A glutamate on a loop between a helix and a strand marks the site studied here, on a reverse transcriptase-like protein from Bacillales. Beside it, leucine and phenylalanine side chains form a hydrophobic patch on the strands. The binder is a 123-residue nanobody. All structures and outcomes described here are computed, and none has been measured.

Target sequence: MEVFVDGASAGNPGPSGAGIVLKAEGIYEQFAIPLAVMTNHEAEFIAIKLGLEEAIKKQATLIRLYSDSKVAIEAIHKRHAKNPLFKPHLEAILEMADSFELFFAEWRNVSQNKQADQLARQAIKKQKQPGVK

Starting nanobody: QVQLVESGGGLVQAGGSLRLSCAASGFTVSDRASGWYRQAPGKEREFVAAILGSGDSTYYADSVKGRFTISRDNAKNTVYLQMNSLKPEDTAVYYCAVKREGRGSRGGGYLYWGQGTQVTVSS

The two are predicted to dock like this:
Amino acid sequence: MEVFVDGASAGNPGPSGAGIVLKAEGIYEQFAIPLAVMTNHEAEFIAIKLGLEEAIKKQATLIRLYSDSKVAIEAIHKRHAKNPLFKPHLEAILEMADSFELFFAEWRNVSQNKQADQLARQAIKKQKQPGVK
Amino acid sequence: QVQLVESGGGLVQAGGSLRLSCAASGFTVSDRASGWYRQAPGKEREFVAAILGSGDSTYYADSVKGRFTISRDNAKNTVYLQMNSLKPEDTAVYYCAVKREGRGSRGGGYLYWGQGTQVTVSS
């Protein structure tokens, strides 16, 4: 299963969103998930966490994770994050990665992750509800 | 001592075939999920193929489906990648990865990696 994720923030910090695309044989699912006020980096880690949670629900066995966050991908490869704000997210990510039979995490530039980026921005727009709460 | 050693790379003309080998020492590849990745100069590392622990489930990148075959020989403790109908776009360093296995390991994707073998496909 391919899992494309993107975290976006409208400000630093600001209203944030996660975009997730799941792709496999007979599966193509998209999620636009509103997040709290946070930085873009934290939103990237949370988007990965949420993407892997959806993949677990699909009972996936092979995961190929794609993110345009070098900070998050390097933290996964090193199994370490210096920033205490990212450590709990990384720990959850690594625990879920261990539950799959095989897990790969790869960086991709934003042009190779456009659908997840668009979903993350849509999730932010949902929070800016003109005339409705 | 755990080691993975790739071999079988080289120069081949387009349309040709190569078989890559990934020989393991210090552990057995039986029942271990394994895969092949590749990296061309100036490009990101990309998935090529995987074989799951049972050996019955195999996965391929769309760019190699129908041309490449992953397999495992438990008697030789070796993972293979048969590459047929090679294209210039297949030119890369090819890396073998084998799951370390281990409930209670430090996380999924905890893999042994080889050093890589160069494949060059000329037009």

Residues are numbered sequentially along each chain, not by an antibody scheme. In the starting model, the target's glutamate, E101, meets the binder's A33 in CDR1, L52 and G53 in CDR2, and K99 in CDR3. The binder's Y37, F47, L111 and W113 gather around target F104, while its F47 and Y59 cover target L62. Each design is made from, and compared with, the best one so far, called the reference.

## Design 1: A33→G

The A33→G variant is predicted to bind about as well as the reference. In CDR1, the alanine rests against target E101 and L102, whereas glycine, lacking the methyl group, only grazes them. Binder Y110 gains contact with target A97, which may offset that loss. The starting design remains the reference.

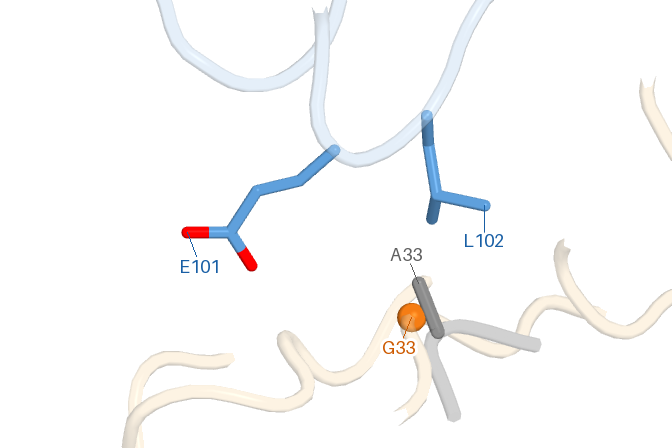
A33→G beside target E101 and L102, with the old side chain in gray, the new one in orange and target residues in blue. Dashes in these pictures mark polar contacts in a single prediction; the discussion ignores those that don't recur across predictions.

## Design 2: S34→I and Y110→P

With S34→I and Y110→P, predicted target engagement improves. CDR1 position 34 lies at the fringe of target L102 with either side chain, and in CDR3 proline takes over the tyrosine's contact with target R79. The contacts do not explain the gain. Proline might stiffen the loop, but this design cannot apportion the credit. Both mutations enter the reference.

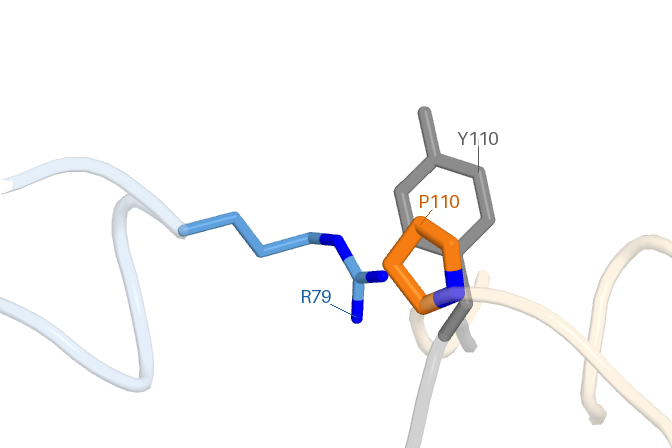
Y110→P beside target R79.

## Design 3: I34→S and L52→F

Together, I34→S and L52→F seem to hurt modelled binding severely. In the reference, I34 skims target L102 and CDR2 residue L52 lies against target E101. The variant has no reliable placement on the target. A bulkier ring at 52 could crowd E101, though the return to serine may also contribute. Neither mutation is kept.

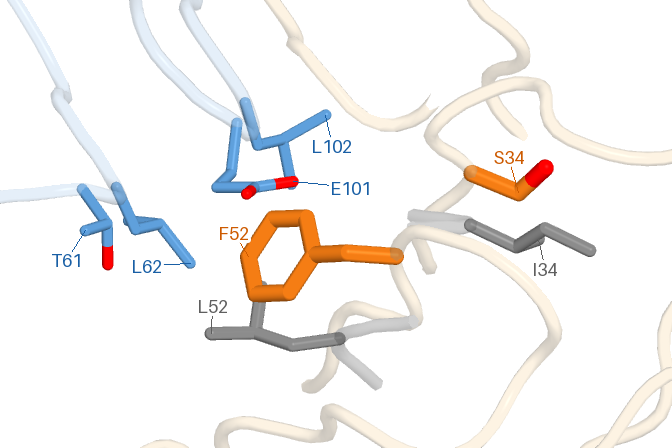
L52→F and I34→S with target T61, L62, E101 and L102.

## Design 4: A50→M

Calculations indicate that A50→M strongly disfavors complex formation. This CDR2 alanine makes only glancing contact with target L62 and L102, and with methionine no dependable complex emerges. A hydrophobic residue suits those leucines chemically, so the likely problem is room for a long side chain. Alanine stays.

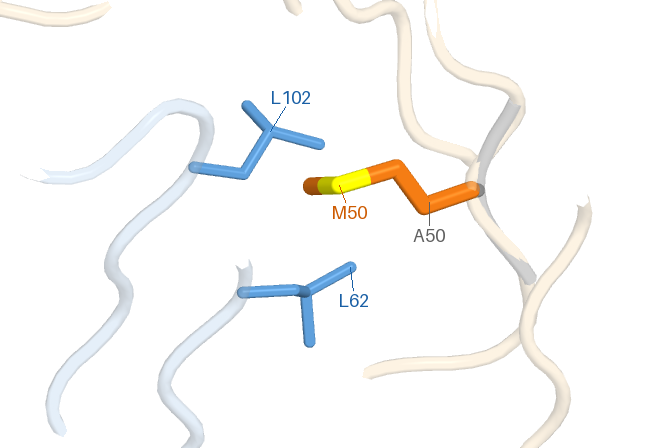
A50→M overlaid on the earlier design's pose, near target L62 and L102.

## Design 5: A33→L and G108→A

The variant carrying A33→L and G108→A is predicted to bind far worse. A33 already sits against target E101 and L102, while G108 in CDR3 just reaches target D98. The model cannot position the variant with confidence. Leucine may be too large for position 33, or alanine may restrict the loop, and the two effects are not separable. Both mutations are dropped.

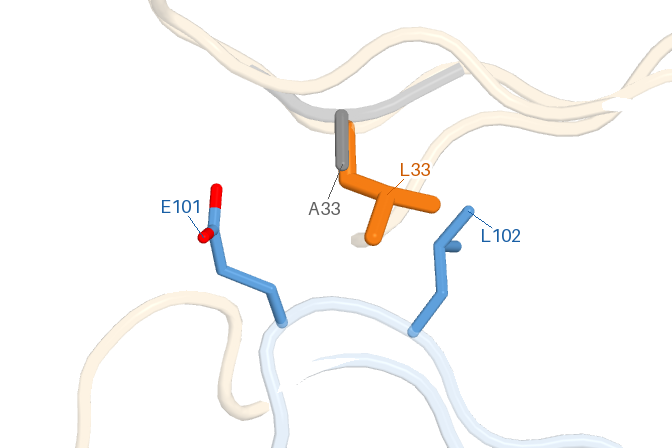
A33→L overlaid on the earlier design's pose, near target E101 and L102.

## Design 6: G108→R

G108→R raises predicted target engagement. Glycine only brushes target D98, and arginine brushes both D98 and S99 at the end of the helix. Binder K99 also gains contact with target L102, while binder E44 leaves target W107. A positive charge plausibly suits this acidic stretch, although no salt bridge from R108 appears. This design becomes the reference.

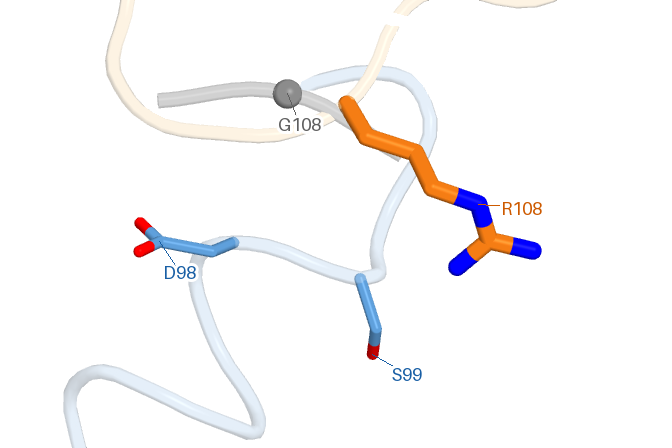
G108→R beside target D98 and S99.

## Design 7: G35→M and G109→A

In the model, G35→M with G109→A appears to do great harm to binding. In the reference, G35 of CDR1 lies just within reach of target L102, and G109 of CDR3 forms a backbone-to-backbone hydrogen bond with target D98. No credible arrangement is found for the variant. Either glycine may permit a close approach that a side chain would obstruct. Both glycines are retained.

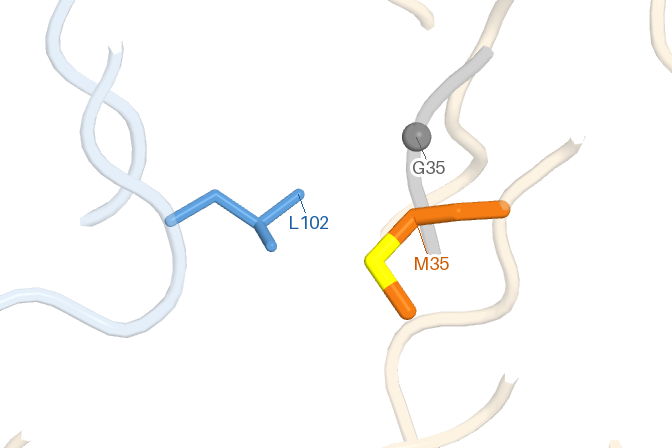
G35→M beside target L102.

## Design 8: R108→S

R108→S is calculated to disfavor the complex strongly. The arginine touches target D98 and S99 lightly, and the serine variant has no well-defined binding mode. Loss of charge cannot be the whole reason, because earlier references carry glycine here and still form a modelled complex. The contacts do not account for so large a drop. R108 remains.

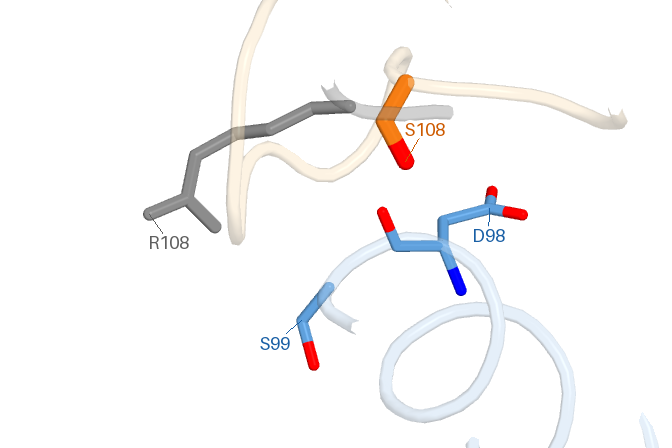
R108→S overlaid on the earlier design's pose, near target D98 and S99.

## Design 9: G109→E

The G109→E variant is expected to bind much more weakly. The glycine's backbone hydrogen bonds to that of target D98, but with glutamate the nanobody's position becomes uncertain. Glutamate brings a negative charge toward an aspartate and also removes glycine's backbone freedom. The latter could apply equally to the alanine in design 7. The mutation is discarded.

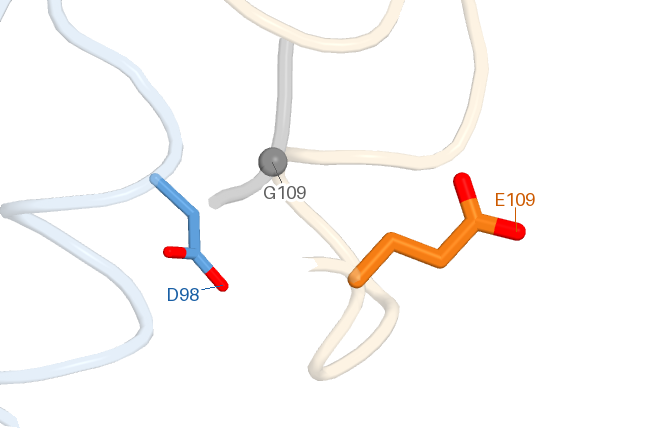
G109→E overlaid on the earlier design's pose, near target D98.

## Design 10: R106→G

Predicted engagement falls sharply with R106→G. In the reference, this CDR3 arginine lies against target E101 and forms a salt bridge with it. Glycine can do neither, and the variant yields no trustworthy complex. The charge pair probably helps hold the loop on the target, although added flexibility could also matter. R106 is retained.

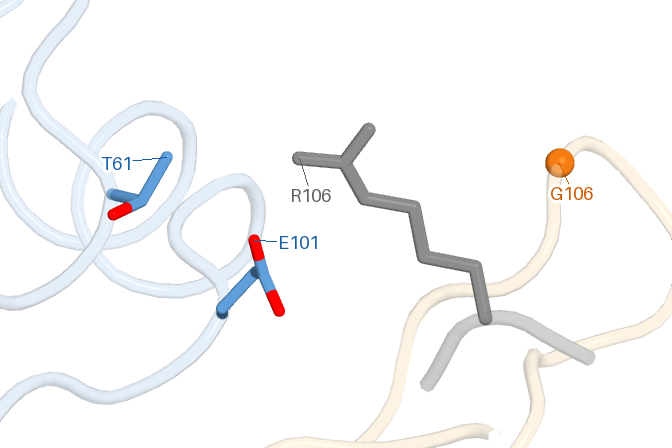
R106→G overlaid on the earlier design's pose, near target T61 and E101.

## Design 11: G35→L and R106→G

G35→L combined with R106→G seems very damaging to modelled binding. Leucine adds bulk where glycine narrowly meets target L102, and the arginine that pairs with target E101 is again absent. No convincing placement results. Since R106→G alone causes a large drop, this design shows only that leucine does not rescue it. The reference is unchanged.

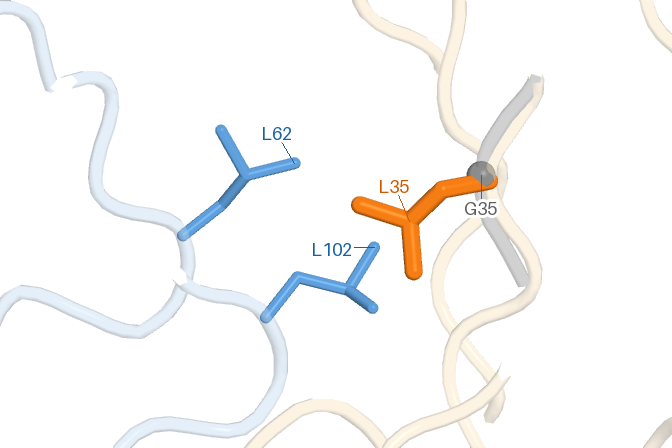
G35→L overlaid on the earlier design's pose, near target L62 and L102.

## Design 12: K99→V

The calculations indicate that K99→V weighs heavily against complex formation. This CDR3 lysine hydrogen bonds to the backbone of target A97, D98 and F100 and lies along F100, E101 and L102. Its amino group is well suited to the carbonyl oxygens exposed where a helix ends. Valine has neither the reach nor a side-chain donor, which probably explains why the variant cannot be placed reliably. Lysine stays.

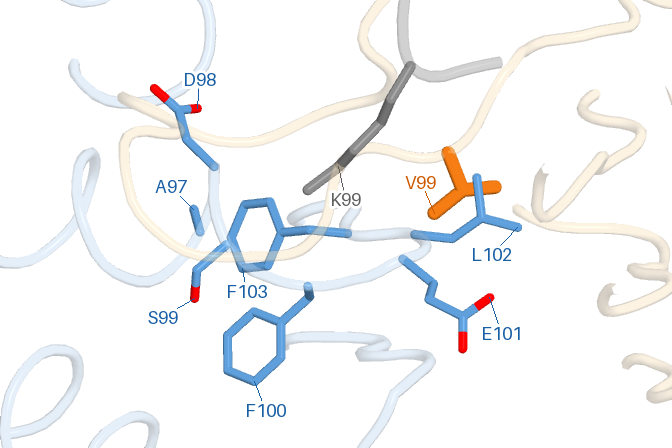
K99→V overlaid on the earlier design's pose, with target residues A97 through F103.

## Design 13: P110→Y

The P110→Y variant is predicted to bind worse. Proline contacts target R79, whereas tyrosine also reaches A97, D98 and F103. Binder S54 gains a hydrogen bond to target E101, and binder G104 a backbone hydrogen bond to R79. However, binder K99 shifts against target D98, losing its bond to A97 and its contact with L102.

The wider footprint may therefore come at the cost of the lysine's seating. This single reversal suggests that proline contributes to the gain in design 2, and P110 is kept.

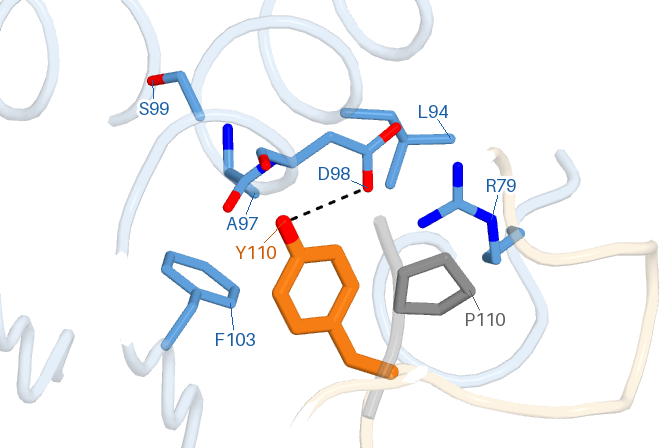
P110→Y with target R79, A97, D98 and F103.

## Design 14: A33→G

On the current reference, A33→G improves predicted engagement. Alanine presses on target E101 and L102, while glycine instead makes a backbone hydrogen bond to E101. Removing the methyl group apparently lets CDR1 settle closer. The same mutation is neutral in design 1, where this bond is absent, so its value seems to depend on the changes made since. G33 joins the reference.

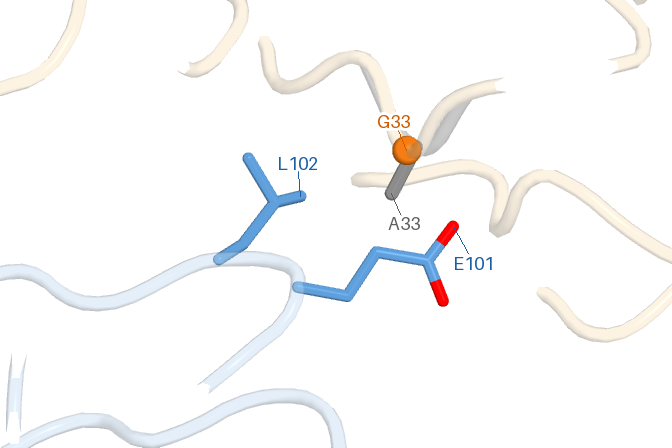
A33→G beside target E101 and L102.

## Design 15: G33→M and G109→K

G33→M with G109→K appears to impair modelled binding greatly. In the reference, G33 bonds to target E101 through its backbone and G109 now only skirts target D98. The variant adopts no clear position. Methionine could block the approach to E101, and lysine, despite a charge complementary to D98, could distort CDR3. Neither can be singled out, and both are dropped.

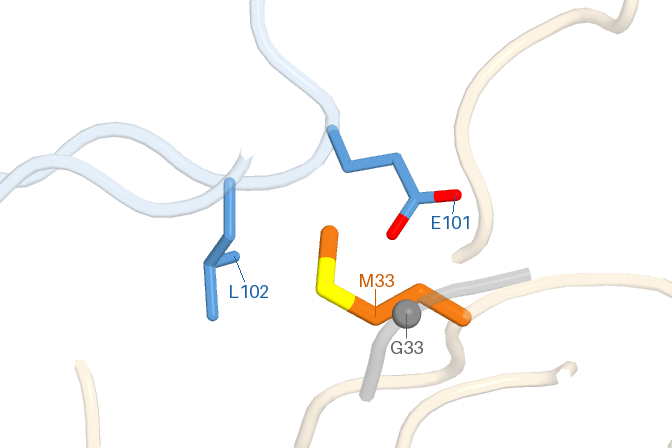
G33→M beside target E101 and L102.

## Design 16: K99→R and G109→D

K99→R and G109→D together are calculated to make the complex much less favorable. Arginine keeps the hydrogen bonds to the backbone of target D98 and F100, but loses the one to A97 and the packing on E101 and L102. Position 109 moves from the edge of target D98 to that of H77, and binder G107 gains a backbone bond to target K78. Binder P110 leaves target R79, and binder F47 loses its backbone bond to target E106.

CDR3 appears to be displaced, whether by the broader arginine, by repulsion between the new aspartate and D98, or by both. The reference stands.

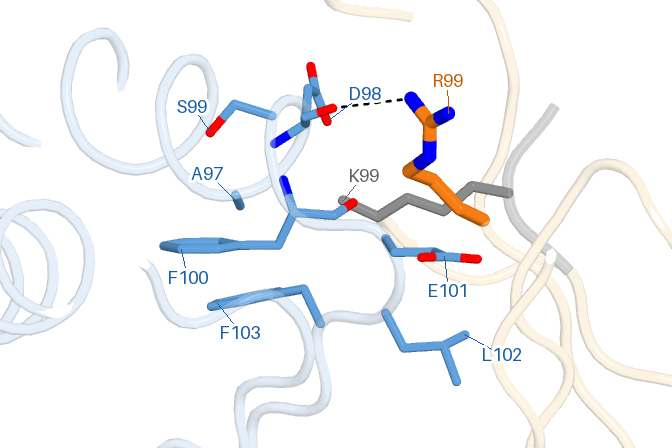
K99→R with target residues A97 through F103.

## Design 17: R108→G

The R108→G variant shows no clear gain or loss in predicted binding. Arginine now hydrogen bonds to the backbone of target S99, whereas glycine makes no persistent contact. That bond thus seems dispensable, and the advantage seen in design 6 is not evident once G33 is present. The reference keeps R108.

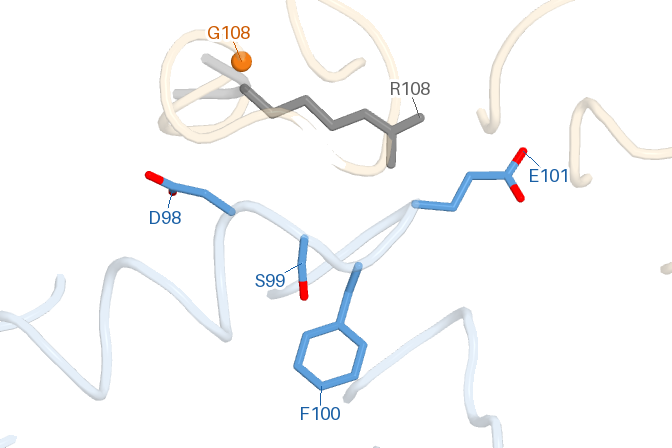
R108→G with target D98, S99, F100 and E101.

## Design 18: L52→F

L52→F reduces predicted engagement. Both side chains contact target L62, E101 and L102, but with phenylalanine the neighboring binder G53 loses its backbone hydrogen bond to E101. A new backbone bond between binder G109 and target D98 does not compensate, nor does relief of the like-charge approach between binder D62 and target E2. The ring may push CDR2 away from E101. Leucine is retained.

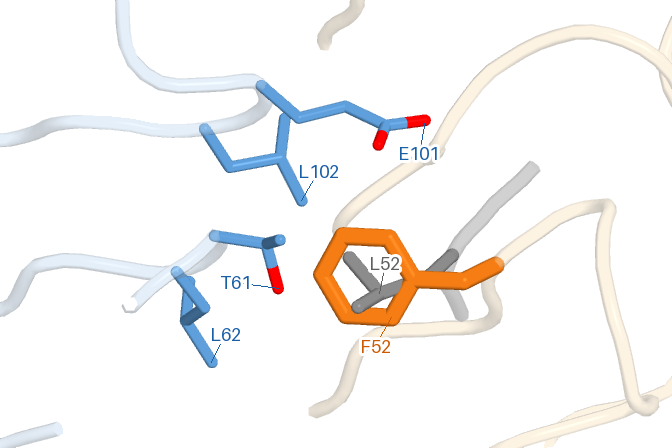
L52→F with target T61, L62, E101 and L102.

## The resulting design

Design 14 is the best overall. It carries A33→G, S34→I, G108→R and Y110→P, has a confidently modelled interface, and is predicted to bind far better than the starting nanobody.

Final sequence: QVQLVESGGGLVQAGGSLRLSCAASGFTVSDRGIGWYRQAPGKEREFVAAILGSGDSTYYADSVKGRFTISRDNAKNTVYLQMNSLKPEDTAVYYCAVKREGRGSRGRGPLYWGQGTQVTVSS

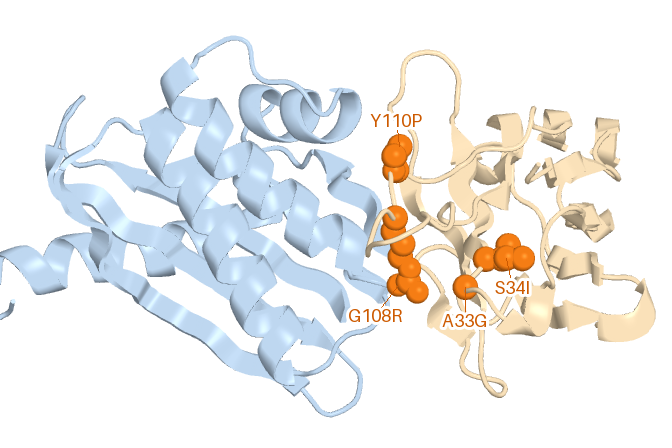
The final complex, with the target in pale blue, the binder in pale orange and side chains that differ from the start as orange spheres.

## What the predictions favor

The predictions favor a close, polar fit to the target segment from A97 to L102. At binder position 99 they call for lysine, which reaches the backbone of target A97, D98 and F100. Glycine at 33 and leucine at 52 appear to let the backbones of binder G33 and G53 bond to target E101. Proline is preferred to tyrosine at 110, against target R79. Binder R106 is worth preserving, although its salt bridge to E101 is not seen in the final model. At 108, arginine is equal to or better than glycine depending on the background, while serine fares poorly.

Hydrophobic contacts make up much of the remaining interface, with binder Y37, L111 and W113 on target F104 and binder F47 and Y59 on target L62. These binder positions are untested, as are E46 and D62, which sit near like charges on target E106 and E2.

The main thing to avoid is added bulk near target L62, E101 and L102. Every design with a side chain larger than the original at binder position 33, 35, 50, 52 or 109 is predicted to bind worse, although the evidence at 33 and 35 comes only from paired mutations. Small residues at 33, 35, 50 and 109, with leucine at 52, are the choices the predictions support.